The target was a PadR family transcriptional regulator from Thalassobaculum.

Target sequence: MSIQEILHEEWRIAILTSLKALPGSVGYEGLLQKLVASYHHYYLTRDEMQSELRWLRDAGLVRLHDNVTPSRITYTATLSDKGLAVAEGRLRAAGVRLPGE

Starting nanobody, numbered sequentially along the chain: QVQLVESGGGLVQAGGSLRLSCAASGFDLSESWNWWYRQAPGKEREWVAAIEPGGGDTWYADSVKGRFTISRDNAKNTVYLQMNSLKPEDTAVYYCNVLLSIRRHSLTSYWGQGTQVTVSA

Every structure and binding outcome here was computed, not measured.

## Variant 1: S32A and W33F

In the binder's CDR1, S32 grazed target Y39. W33 lay against target L31, K34, L35 and Y39, hydrogen-bonding to S38 and, through its backbone, to Y39. With S32A and W33F, the nanobody was likely a poorer binder than the starting design. F33 lost the L31 contact and the S38 hydrogen bond, a plausible cause, though S32A was not tested alone.

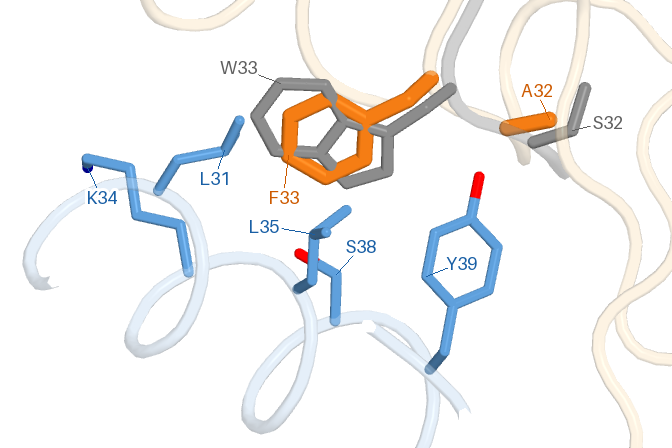
W33F and S32A beside target L31, K34, L35, S38 and Y39, with old side chains gray, new ones orange and target residues blue. In every panel, a dashed line is a polar contact in that particular model; the text follows the consensus of the predictions, so the two can differ.

## Variant 2: L99I

Binder L99, in CDR3, touched target A21, L35 and Y39, with a backbone hydrogen bond to Y39. Once L99I was made, binding was likely to be better, and this became the working design. I99 kept A21 and Y39 but lost L35, so the contacts did not explain the gain.

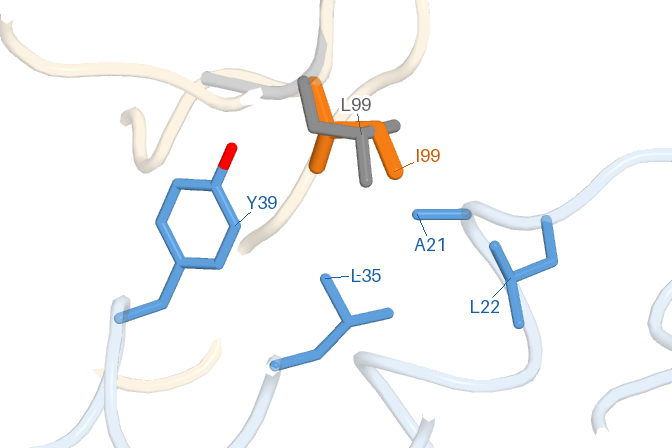
L99I with target A21, L22, L35 and Y39.

## Variant 3: W33P

W33P replaced the binder tryptophan lying along the target helix from L31 to Y39. The variant was predicted to bind far less readily and was dropped. No reliable pose emerged. Proline lacks both the large aromatic ring and a backbone NH, and either loss could have mattered.

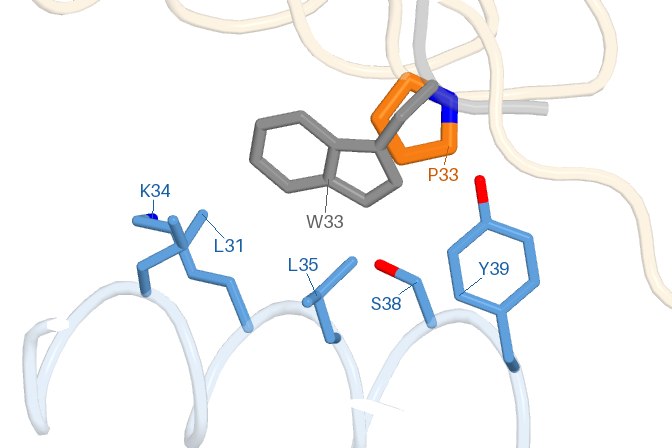
W33P with target L31, K34, L35, S38 and Y39.

## Variant 4: I99F and L107N

Binder I99 touched target A21 and Y39, while L107, also in CDR3, rested on S18, Y39 and H40. Together, I99F and L107N greatly weakened predicted binding. The complex could not be modelled with confidence. Crowding at 99 or a polar amide at 107 may have disrupted the packing around target Y39.

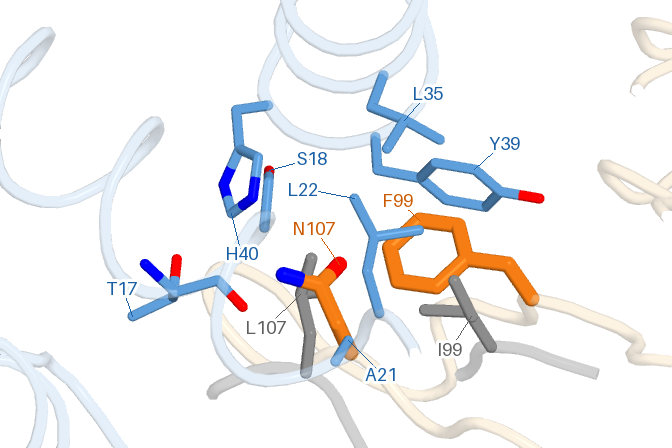
L107N and I99F with target S18, A21, L35, Y39 and H40.

## Variant 5: L107K and S109L

These edits changed binder L107, seated on target S18, Y39 and H40, and S109, which brushed A21. The result was likely a much poorer binder than the working design, with no dependable pose. Burying a lysine's charge could have been costly, but S109L may have contributed.

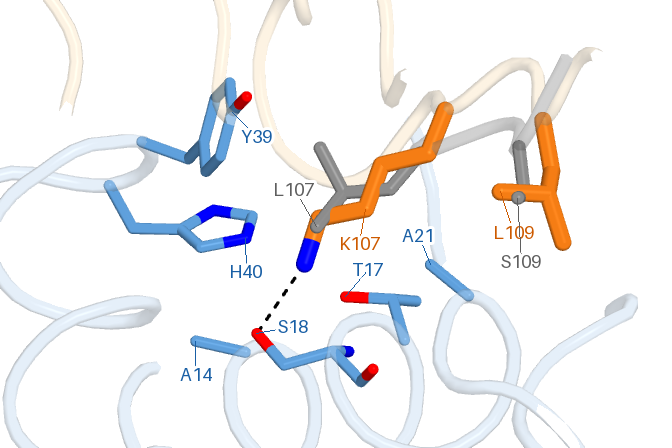
L107K and S109L with target S18, A21, Y39 and H40.

## Variant 6: S32A and L107F

Binder S32 skimmed target Y39, and L107 met S18, Y39 and H40. With S32A and L107F made, binding was likely to be far poorer. No trustworthy pose was found. Phenylalanine is also hydrophobic, so its shape may have been the problem, although S32A's share remained unknown.

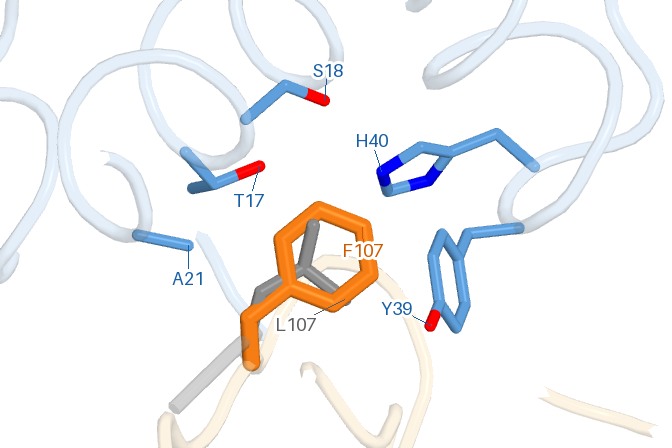
L107F with target T17, S18, A21, Y39 and H40.

## Variant 7: P53K

Binder P53, in CDR2, only just reached target S38. Carrying P53K, the nanobody was expected to bind much less readily. Yet K53 lay against target S38 and Y39 and hydrogen-bonded to the S38 backbone. Those contacts did not explain the loss; perhaps proline had been holding the loop in shape.

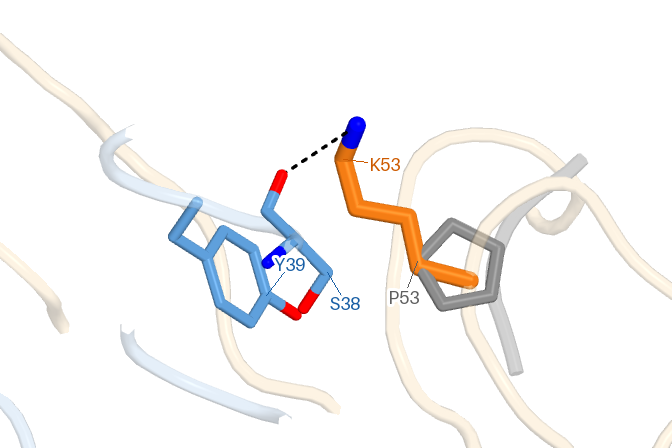
P53K with target S38 and Y39.

## Variant 8: S101V and H105Q

In CDR3, binder S101 grazed target Y39, while H105 contacted I13 and P99 and hydrogen-bonded to E10 and the G100 backbone. S101V with H105Q weakened modelled binding. V101 settled against target Y39. Q105 kept the E10 bond and met H40, but lost I13, P99 and G100, which may have outweighed the new packing.

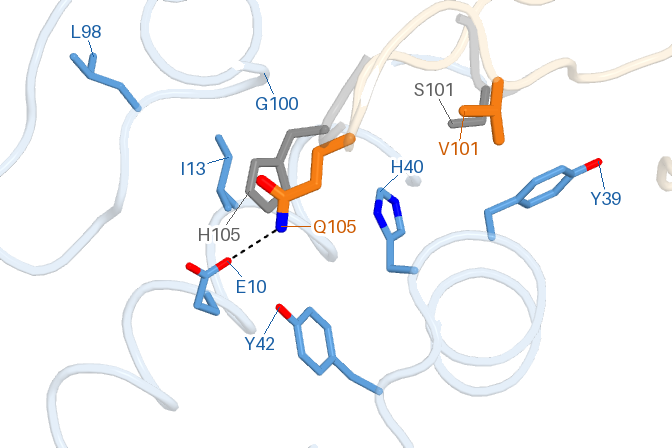
H105Q and S101V with target E10, I13, Y39, H40 and G100.

## Variant 9: H105S

H105S removed the binder histidine that engaged target E10, I13, P99 and G100. This was likely a poorer binder than the working design. S105 merely brushed target H40, and neighbouring binder R104 lost its E10 salt bridge and G100 backbone bond. The histidine therefore seemed to help position the loop as well as make its own contacts.

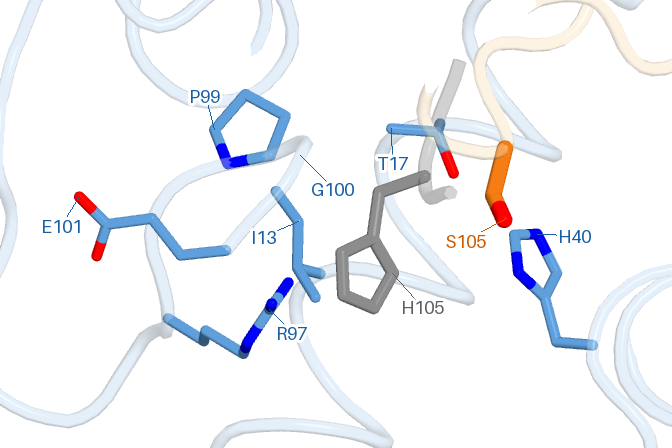
H105S with target I13, H40, P99 and G100.

## Variant 10: S32D and W33L

Binder S32 lightly touched target Y39, and W33 spanned L31, K34, L35, S38 and Y39. After S32D and W33L, binding was likely to be much poorer. L33 still reached target L35, S38 and Y39, but lost L31, K34 and the S38 hydrogen bond. Leucine probably covered too little of the helix, though the new charge at 32 could also have hurt.

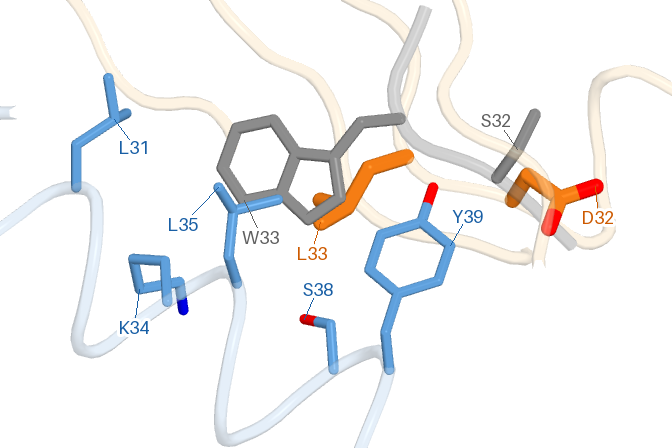
W33L and S32D with target L31, K34, L35, S38 and Y39.

## Variant 11: L107S

L107S alone replaced the binder leucine on target S18, Y39 and H40. The nanobody was now predicted to bind far less readily. S107 only grazed target A21, the pose shifted, and binder I99, R104 and H105 each lost contacts. Along with the earlier edits at 107, this suggested that leucine's shape and hydrophobicity anchored CDR3.

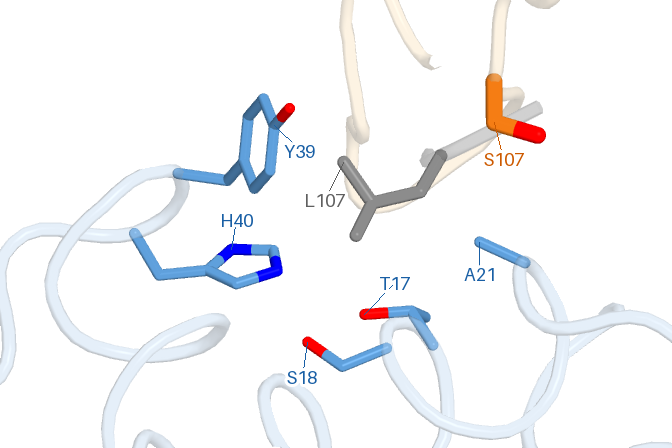
L107S with target T17, S18, A21, Y39 and H40.

## Variant 12: I99V

Binder I99 sat against target A21 and Y39. Shortening it by one carbon with I99V sharply weakened computed binding. V99 kept the same partners, although binder H105 lost its bond to the target G100 backbone. The contacts did not readily account for so large a drop; looser packing was one possibility.

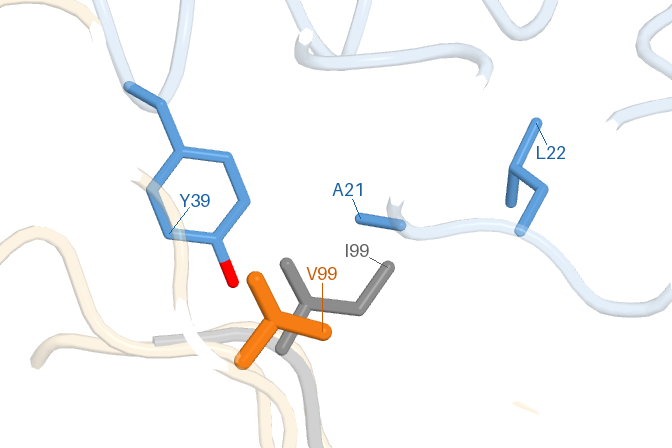
I99V with target A21, L22 and Y39.

## Variant 13: S101N and R104M

Binder S101 skimmed target Y39. R104 formed a salt bridge with target E10, hydrogen-bonded to Y42, and lay along G100 and E101, bonding to their backbones. S101N with R104M likely gave a poorer binder than the working design. N101 gained a hydrogen bond to the target Y39 backbone, but M104 kept only the backbone bond to G100. Losing arginine's charge and polar contacts probably outweighed that gain.

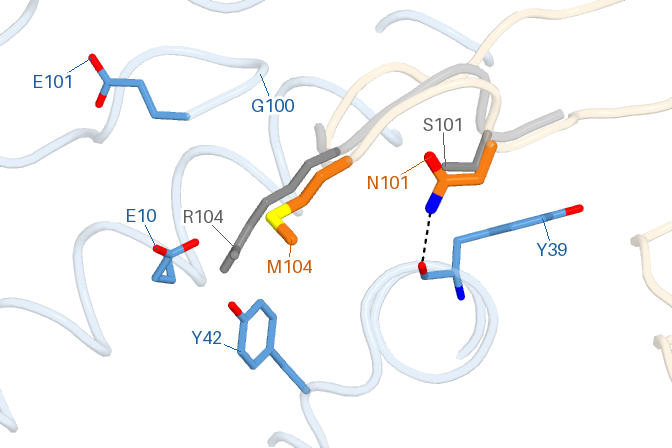
R104M and S101N with target E10, Y39, Y42, G100 and E101.

## Variant 14: S101K and T108E

Binder S101 had only a glancing contact with target Y39, and T108 had no consistent partner. With S101K and T108E made, binding was likely to be far better, and both joined the working design. K101 lay against target Y39 and hydrogen-bonded to its backbone, while binder H105 gained a backbone bond to T17. E108 had no lasting target contact. Lysine's long chain can pack against an aromatic ring, which may have helped, but neither edit was tested alone.

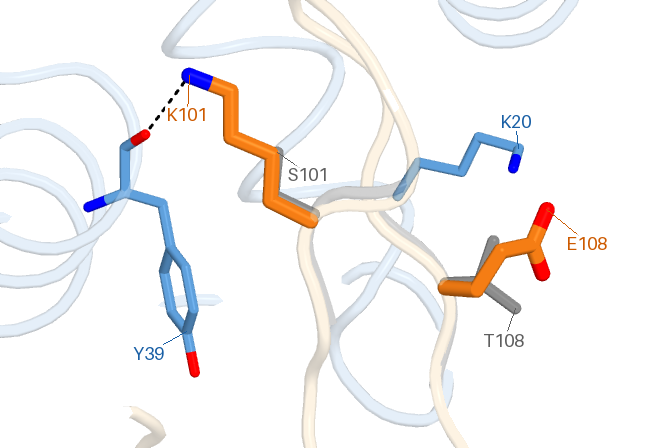
S101K and T108E with target K20 and Y39.

## Variant 15: S106I

Binder S106, in CDR3, brushed target P99. With S106I, the nanobody was predicted to bind more readily, and the edit was kept. I106 only grazed target P99 and G100, so contacts offered little explanation. A branched side chain might have steadied the loop.

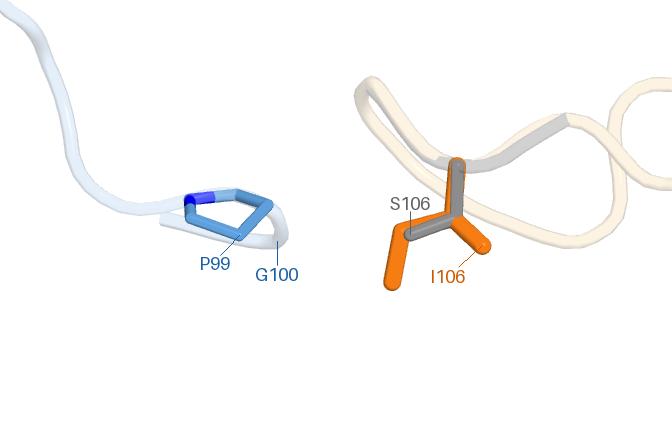
S106I with target P99 and G100.

## Variant 16: I99T

Binder I99 touched target A21 and Y39, with a backbone bond to Y39. I99T weakened predicted binding and was not kept. T99 held on to Y39 but lost A21, suggesting that a smaller, more polar side chain filled this hydrophobic spot less well.

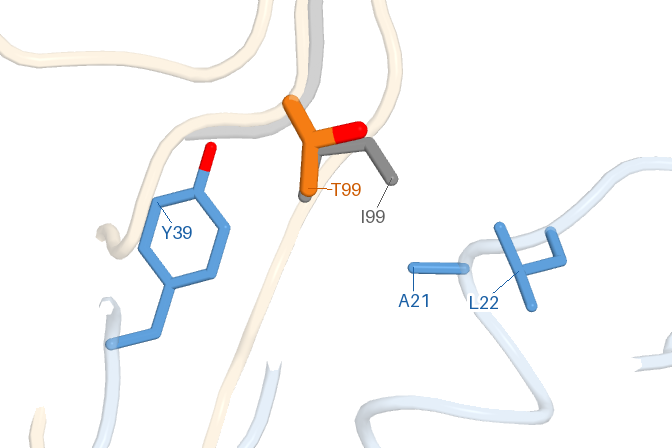
I99T with target A21, L22 and Y39.

## What the predictions favored

The best design carried L99I, S101K, S106I and T108E. It was predicted to bind far better than the start, with a confidently modelled interface.

Final sequence: QVQLVESGGGLVQAGGSLRLSCAASGFDLSESWNWWYRQAPGKEREWVAAIEPGGGDTWYADSVKGRFTISRDNAKNTVYLQMNSLKPEDTAVYYCNVILKIRRHILESYWGQGTQVTVSA

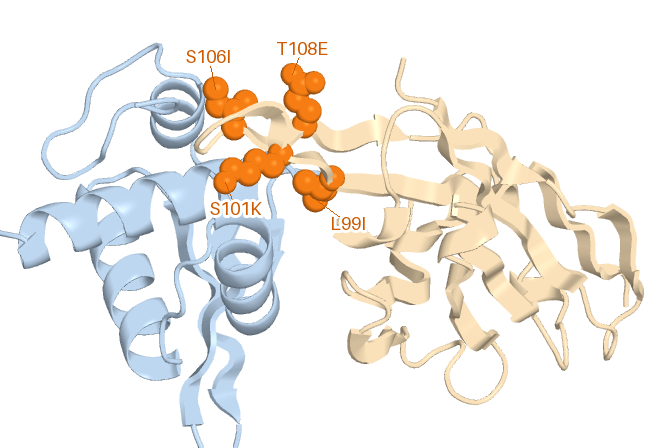
The final complex, with the target pale blue, the binder pale orange and side chains that differ from the start as orange spheres.

The predictions favored surrounding target Y39 with closely fitting side chains: tryptophan at binder position 33 to cover the helix and bond to S38, isoleucine at 99, and leucine at 107. Binder R104 and H105 supplied charged and polar contacts to target E10 and the loop around G100. Lysine at 101 and glutamate at 108 were favored as a pair, and isoleucine at 106 helped despite little contact.

Several unedited binder residues completed the interface: E52 and W59 met target K34, W35 met L35, and Y37 and W111 met P23.

The predictions argued against shrinking binder position 99 or 105, putting proline at 33, or replacing P53 with lysine. Every variant that gave up W33, R104, H105 or L107 fared worse, though many carried a second edit. Overall, they favored preserving these anchors and refining the CDR3 positions around them.